# Learning a Beetle Ig-like Domain: Substitutions in an 84-Residue Minibinder

The target is an Ig-like domain-containing protein from Cucujiformia, a large group of beetles.

Target sequence: MGRKFNLNRLYNIHRERITEEWEASSFHDVEAVLGGVAKLPCDIDPAIVGDKMHIVIWFKEVDNRKTPIYSFDAREKPLKDGIHWMDEKYIGQRALFRYQERPAILMMDTVKDSDGGVYFCRVDFRQTPTRNIKVNLTVIGK

Starting binder sequence: RLFFDRPASELSDEELERLFDELFADEDAPAGISALDYFVMFVDAGGTEETYEMLMSTADEAARPILEALVEYWRRQQRRARRQ

Here is the predicted structure of the unmutated complex.
Amino acid sequence: MGRKFNLNRLYNIHRERITEEWEASSFHDVEAVLGGVAKLPCDIDPAIVGDKMHIVIWFKEVDNRKTPIYSFDAREKPLKDGIHWMDEKYIGQRALFRYQERPAILMMDTVKDSDGGVYFCRVDFRQTPTRNIKVNLTVIGK
Amino acid sequence: RLFFDRPASELSDEELERLFDELFADEDAPAGISALDYFVMFVDAGGTEETYEMLMSTADEAARPILEALVEYWRRQQRRARRQ
């Protein structure tokens, strides 16, 4: 029983599980006009009474990498007091998570051609399992 | 469960490995699963300091020390690999 710990093996097992969860997630197609506004949906409403949304993390997929680009953290506080974070290099000041909408949306202003592609929204709740939502954004010319 | 007395940077590779074996023996433990999810996110985003800081601030209290230990061990592996 002297098996050596292997970090790469652990990473690969968990990456595969996460990938399977994302492949099984609900899917949405969204279109936006170049220079306009994109609205990426992510349902944050709890499935059961008494549960609460804790954290939302948005990812952009590029070359099979999923990079965090935006988060909204409302743990142990009302949604209005939640803390927004965004990757300034990728999305800059163009994004705002609209938790008031139904479903909630990540709003991206001044859409660029490079904004197109696949996004994932991960929602952590206080009680129920993590929810994952996959959004494909197509940027239309003009 | 936590790093008694010392931060992860002061633990040897062997100490960290033993800690991980204990922490991840329960495949269903929420803090371990959460920390591993965040660790995968960190590696997949390129292992940058900016990503690390964001994920550490996002991780809950139980997951945070586990994530810190995973990243410390991973960074040691990266430094050793670069000496080639």

Every structure and every binding outcome below is a computed prediction drawn from a modelled interface, not a laboratory measurement.

## 1. E17M, I33Y, M41T and G46E

The starting design is the first baseline. Four substitutions arrive together: E to M at position 17, I to Y at position 33, M to T at position 41 and G to E at position 46. In the baseline, E17 on helix 1 packs against the target's F5, and M41 on helix 2 packs against the target's F59 and R122. I33 and G46 make only light contact, with the target's R17 and R65 respectively.

This variant is predicted to bind the target far less tightly than the baseline, which stays in place. The model finds no reliable placement for the altered binder, so no new contacts can be read. One plausible contributor is the exchange of nonpolar M41 for the smaller, more polar threonine beside F59, but four changes made at once cannot be separated.

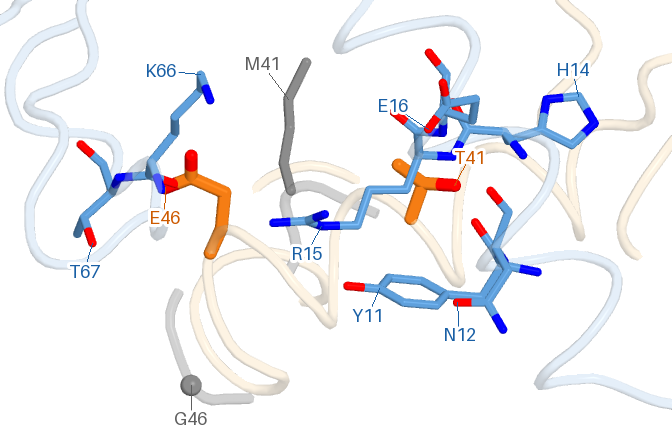
Close-up of M41T and G46E laid onto the earlier design's pose, with the old side chains gray, the new ones orange and the target's residues, including R15, K66 and T67, blue. Each close-up shows one of several predicted models, with close polar atoms joined by dashes; only those that persist from model to model count as bonds in the text.

## 2. Y73Q

The substitution is Y to Q at position 73, on helix 4. In the baseline, the tyrosine packs against the target's F5 and L7, a nonpolar patch near the start of the target chain.

With glutamine here, the binder is expected to end up binding far worse, and the baseline is kept. Again the modelled complex is too uncertain to give contacts for the new side chain. The likely reason is the loss of an aromatic ring: glutamine is polar and offers less to a phenylalanine and a leucine.

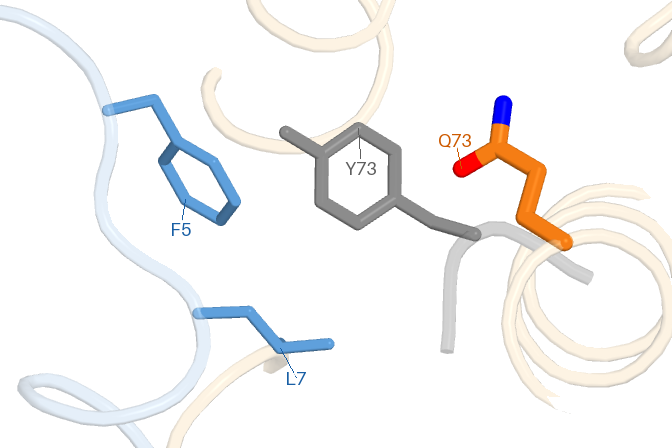
Close-up of Y73Q laid onto the earlier design's pose, with the target's F5 and L7.

## 3. M41P

The substitution is M to P at position 41, on helix 2, where the methionine packs against the target's F59 and R122.

Against the baseline, this change is predicted to leave a better binder, and it becomes the new baseline. P41 still packs against F59 but no longer against R122. Nearby, the binder's D44 gives up its salt bridge with the target's R15, packs on R65 and hydrogen-bonds to the backbone of K66. Proline keeps a nonpolar surface against F59, which probably suits that ring, but the contacts alone do not explain the gain.

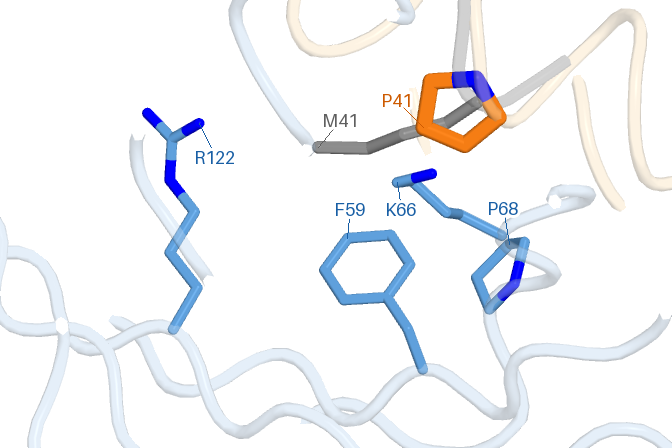
Close-up of M41P, with the target's F59, K66, P68 and R122.

## 4. M54E

The substitution is M to E at position 54, on helix 3. The methionine packs against the target's P68 and W85.

Introducing glutamate is predicted to lower binding sharply, so the baseline remains the P41 design. E54 gains a hydrogen bond to the target's S71 and still packs on W85, but it loses P68. The binder's neighbouring L55 now packs on P68 instead, while D44 loses its bond to the K66 backbone. A likely reason is that a charged side chain has replaced a nonpolar one beside a proline and a tryptophan.

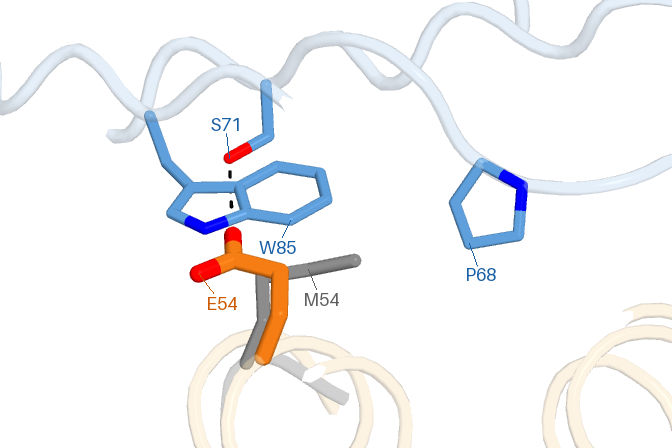
Close-up of M54E, with the target's P68, S71 and W85.

## 5. F24Q, I33L, V40L and P41V

Four substitutions come together: F to Q at position 24, I to L at position 33, V to L at position 40 and P to V at position 41. F24, on helix 1, packs against the target's L10. On helix 2, I33 lightly touches H14, V40 packs on Y11, H14, R15 and I18, and P41 packs on F59.

This variant is predicted to bind far less tightly than the baseline, which is retained. Most contacts persist: Q24 still reaches L10, L40 keeps all four of its partners, and V41 adds W22 and P68 to F59. The binder's D44, however, trades the K66 backbone for a salt bridge with R15. Glutamine is a poorer nonpolar partner for L10 than phenylalanine, which may contribute, but the design does not isolate any one change.

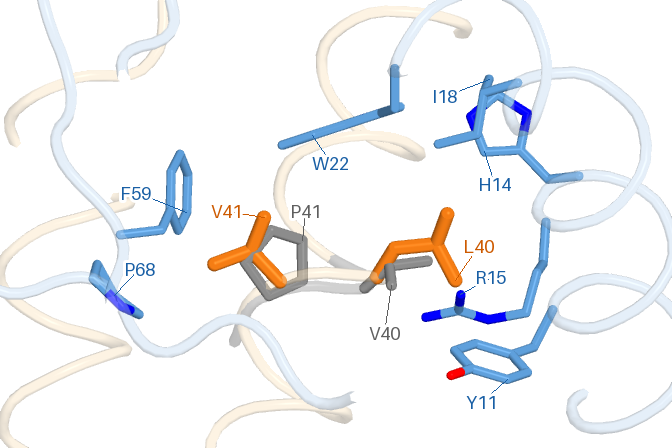
Close-up of V40L and P41V, with the target's Y11, H14, R15, I18, W22, F59 and P68.

## 6. D21Y

The substitution is D to Y at position 21, on helix 1. The aspartate only grazes the target's F5.

With tyrosine, the binder is expected to end up binding about as well as before, so the baseline does not change. Y21 now packs against the target's M1. That new contact apparently adds little, and the modelled interface does not show why.

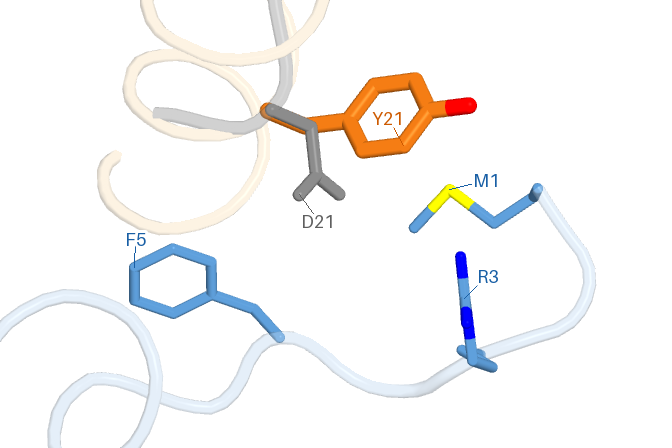
Close-up of D21Y, with the target's M1, R3 and F5.

## 7. P41V

The substitution is P to V at position 41, this time alone. The proline packs on the target's F59.

Against the baseline, valine is predicted to leave a poorer binder, and proline stays. V41 touches both F59 and P68, and D44 gains salt bridges with R15 and R65 while losing its hydrogen bond to the K66 backbone. On paper the contacts look richer, so they do not explain the loss. The result does suggest that valine accounts for part of the drop in design 5.

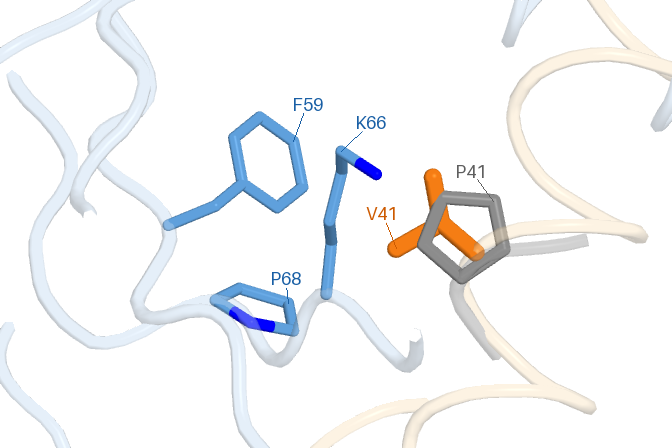
Close-up of P41V, with the target's F59, K66 and P68.

## 8. I33P, Y38R, A45L and D60P

The four substitutions are I to P at position 33, Y to R at position 38, A to L at position 45 and D to P at position 60. The first three lie on helix 2 and make light contacts: I33 with the target's H14, Y38 with I57, R122 and D124, and A45 with T67 and P68. D60, in a loop, has no steady partner.

Introducing all four is predicted to lower binding sharply, and the baseline carries on. The binder cannot be placed with confidence, leaving no contacts to compare. Arginine at 38 puts a positive charge near the target's R122, which may be unfavorable, though D124 is also close and the other three changes confound the reading.

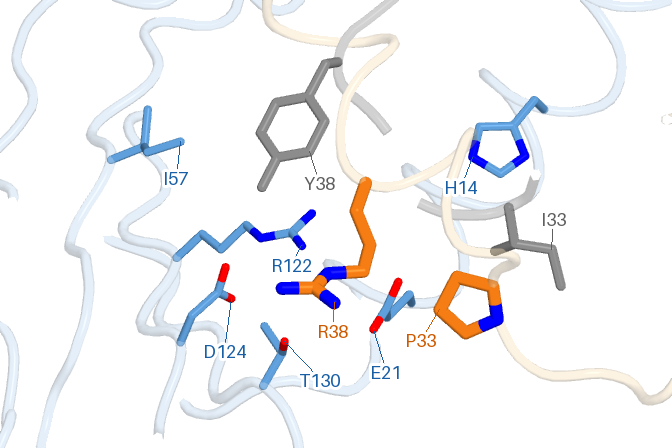
Close-up of I33P and Y38R laid onto the earlier design's pose, with the target's H14, E21, I57, R122, D124 and T130.

## 9. M54A

The substitution is M to A at position 54, where the methionine packs on the target's P68 and W85.

This variant is predicted to bind far less tightly than the baseline, which is unchanged. A54 keeps W85 but loses P68, and the binder's E50 also stops packing on W85. New contacts elsewhere, including a salt bridge from D37 to R17, do not make up for this. Alanine is probably too small to fill the space methionine occupied.

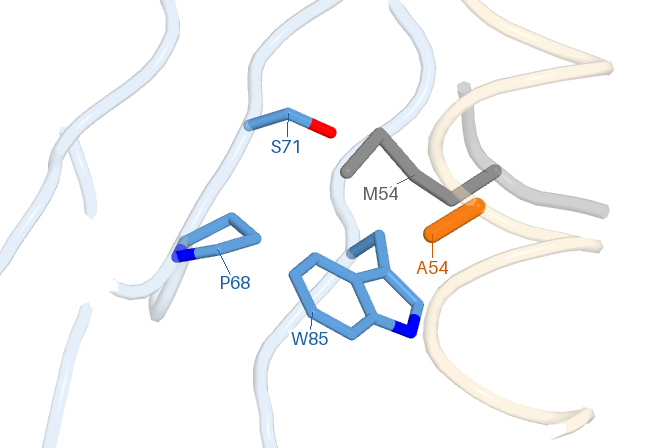
Close-up of M54A, with the target's P68, S71 and W85.

## 10. S57H, R64L, L70M and Y73W

The substitutions are S to H at position 57, R to L at position 64, L to M at position 70 and Y to W at position 73. S57 makes a backbone hydrogen bond to the target's R75, and R64 sits near that same arginine, like charge facing like. L70 brushes L7 and L10, while Y73 packs on F5 and L7.

With these changes, the binder is expected to end up binding far worse, and the baseline holds. H57 keeps its backbone bond, L64 has no steady partner, M70 packs on L7, and W73 keeps L7 but loses F5. The binder's W74 also loses L7. Tryptophan's larger size may disturb this patch, but the combination hides each residue's share.

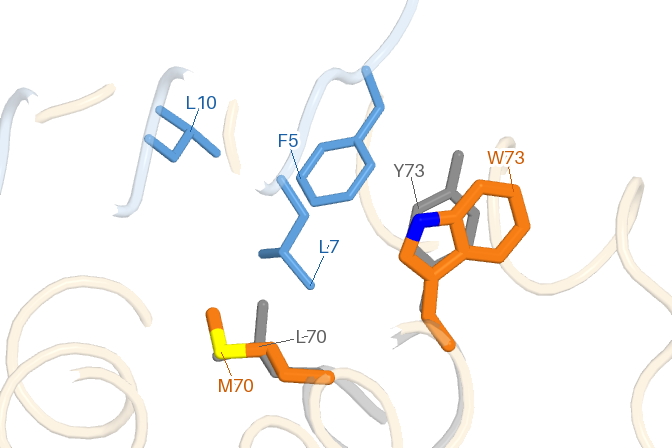
Close-up of L70M and Y73W, with the target's F5, L7 and L10.

## 11. F20L, D21R, M54E and T58L

The substitutions are F to L at position 20, D to R at position 21, M to E at position 54 and T to L at position 58. F20 packs on the target's F5 and D21 grazes it. M54 packs on P68 and W85. T58 packs on I55 and I57 and makes a backbone hydrogen bond to R75.

Against the baseline, this combination is predicted to leave a better binder, and it becomes the new baseline. L20 and R21 both pack on F5, E54 bonds to S71 and packs on W85, and L58 adds D73 while keeping its earlier contacts. Leucine's larger nonpolar side chain likely suits I55 and I57. Since M54E alone did badly in design 4, its partners seem to offset its cost, though which of them does so is unknown.

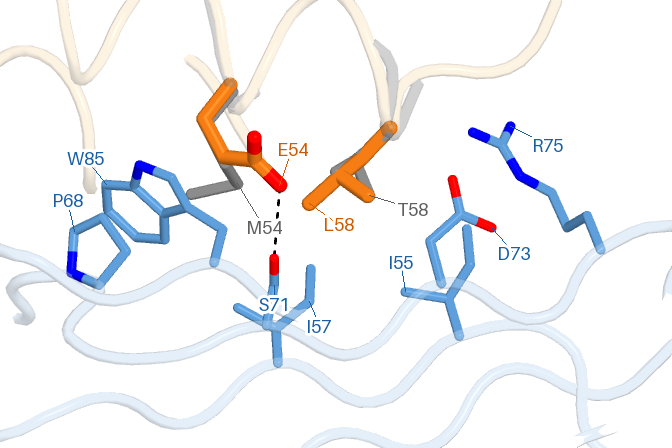
Close-up of M54E and T58L, with the target's I55, I57, P68, S71, D73, R75 and W85.

## 12. E17D

The substitution is E to D at position 17, on helix 1. The glutamate packs on the target's F5 and hydrogen-bonds to its backbone.

Introducing aspartate is predicted to leave binding essentially intact, and the baseline keeps its glutamate. D17 retains both interactions and also packs on K4. The two acids share a charge and differ mainly in length, which probably explains the small effect.

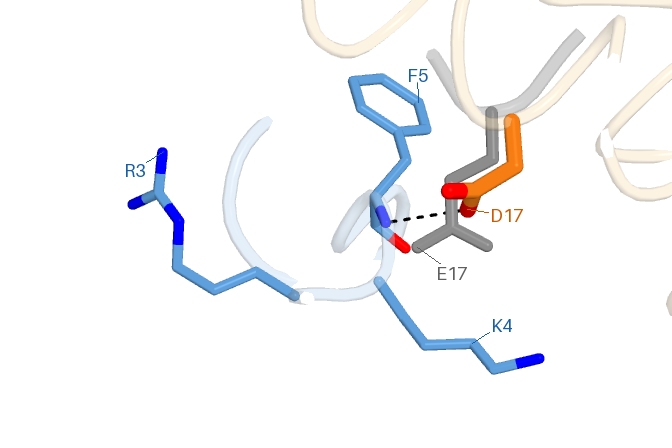
Close-up of E17D, with the target's R3, K4 and F5.

## 13. Y38R, A45E, E54D and Q77E

The substitutions are Y to R at position 38, A to E at position 45, E to D at position 54 and Q to E at position 77. Y38 lightly touches the target's I57, R122 and D124; A45 packs on T67; E54 bonds to S71 and packs on W85; Q77 brushes L7 and N8.

This variant is predicted to bind far less tightly than the baseline, which survives. R38, E45 and D54 all lack steady contacts, and E77 only brushes L7. Aspartate is shorter than glutamate, which may be why S71 and W85 are lost, but the overall drop belongs to the group.

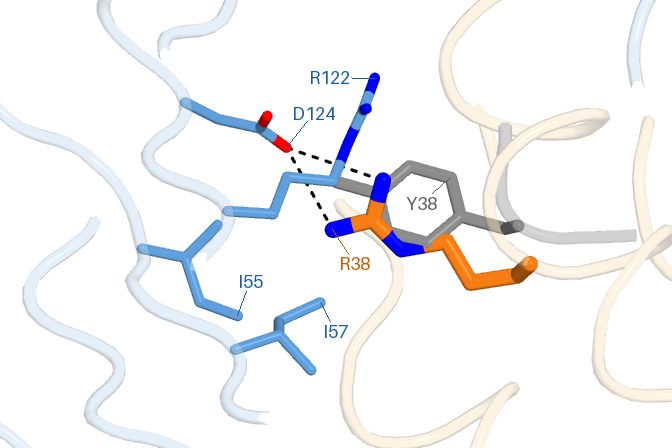
Close-up of Y38R, with the target's I55, I57, R122 and D124.

## 14. E50R

The substitution is E to R at position 50, on helix 3. The glutamate packs on the target's W85 and lies near D87, another acid.

With arginine, the binder is expected to end up binding far worse, so glutamate stays. Charge alone would suggest the opposite, since arginine should attract D87. The model yields no dependable pose, and the contacts leave the result unexplained.

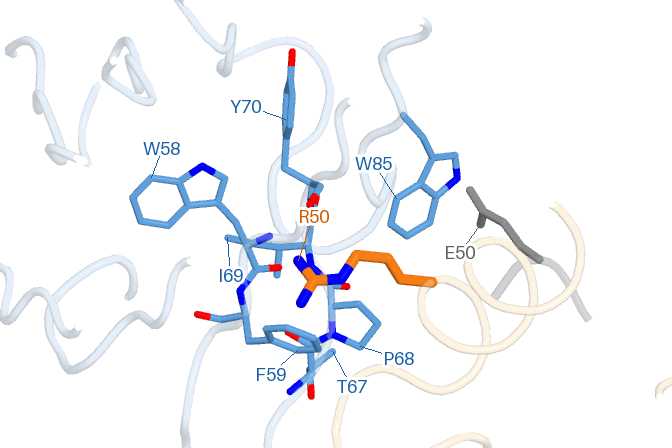
Close-up of E50R laid onto the earlier design's pose, with target residues including F59, P68 and W85.

## 15. L36Y, D44E, E54I and A59D

The substitutions are L to Y at position 36, D to E at position 44, E to I at position 54 and A to D at position 59. L36 packs on the target's L10 and H14. D44 hydrogen-bonds to Y11 and the K66 backbone and packs on R65. E54 bonds to S71 and packs on W85, and A59 lightly touches R75.

Against the baseline, this set is predicted to leave a much poorer binder, and nothing is carried forward. No trustworthy arrangement emerges. Isoleucine cannot replace glutamate's side-chain hydrogen bond to S71, a possible factor among four.

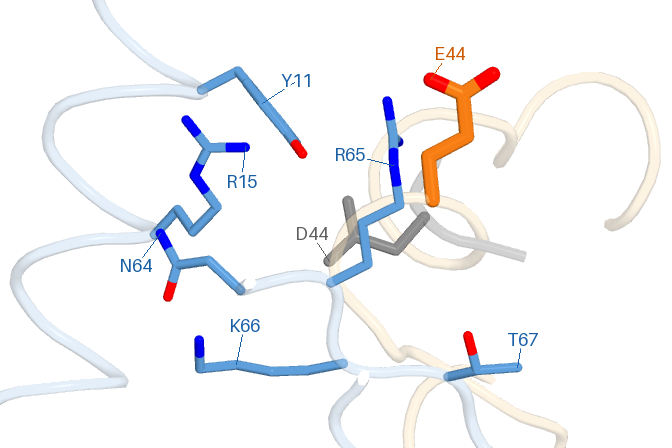
Close-up of D44E laid onto the earlier design's pose, with the target's Y11, R15, N64, R65, K66 and T67.

## 16. L58Y

The substitution is L to Y at position 58, on helix 3. The leucine packs on the target's I55, I57 and D73 and makes a backbone hydrogen bond to R75.

Introducing tyrosine is predicted to lower binding sharply, and leucine remains. Y58 keeps the three packing contacts and gains packing and a hydrogen bond at S71, but the backbone bond to R75 disappears. Farther away, E17 loses F5 and D28 loses its salt bridge with R17. The bulkier, more polar tyrosine probably fits this site less well.

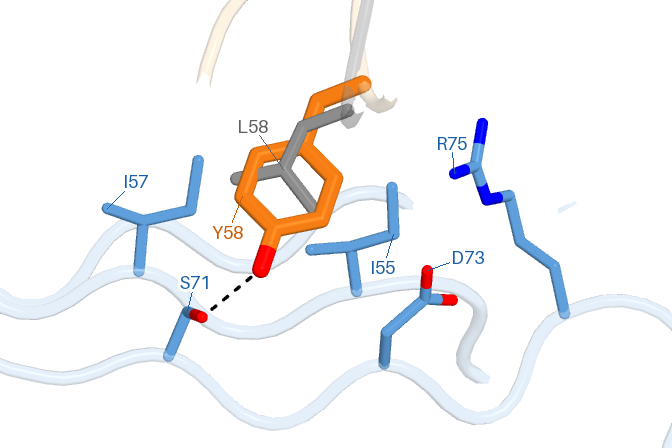
Close-up of L58Y, with the target's I55, I57, S71, D73 and R75.

## What this target wants from a binder

The best design overall is the one from design 11, which also carries the proline from design 3.

Final binder sequence: RLFFDRPASELSDEELERLLRELFADEDAPAGISALDYFVPFVDAGGTEETYEELMSLADEAARPILEALVEYWRRQQRRARRQ

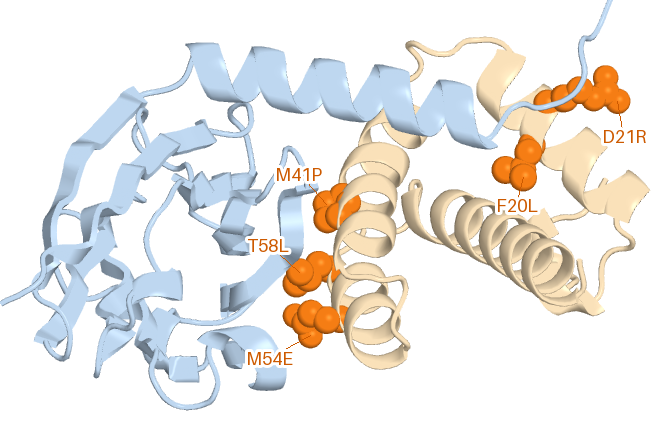
The whole final complex, with the target pale blue, the binder pale orange and the side chains that differ from the start shown as orange spheres.

The predictions favor a nonpolar and aromatic face for the target's F5, L7 and L10. Binder positions 20, 24, 36, 73 and 74 supply it, and tyrosine at 73 is the clearest requirement, since glutamine there fails alone. An acid at 17 suits F5, with glutamate and aspartate nearly equal. Position 21 looks tolerant.

On helix 2, proline is favored at 41 over methionine and valine, for reasons the contacts do not reveal. D44 and V40 make several contacts each, but their replacements were tried only in groups, so their importance is likely rather than shown. Arginine at 38 and larger side chains at 45 appear only in failing combinations, and are best treated with caution.

On helix 3, leucine at 58 suits the target's I55 and I57, and tyrosine is best avoided. Glutamate at 50 should stay, despite its acidic neighbour D87. Position 54 depends on its surroundings: glutamate is costly in one background yet part of the best design, while alanine fails alone in that earlier background. The broader lesson is to judge a substitution in its context, because extra contacts did not always bring better predicted binding.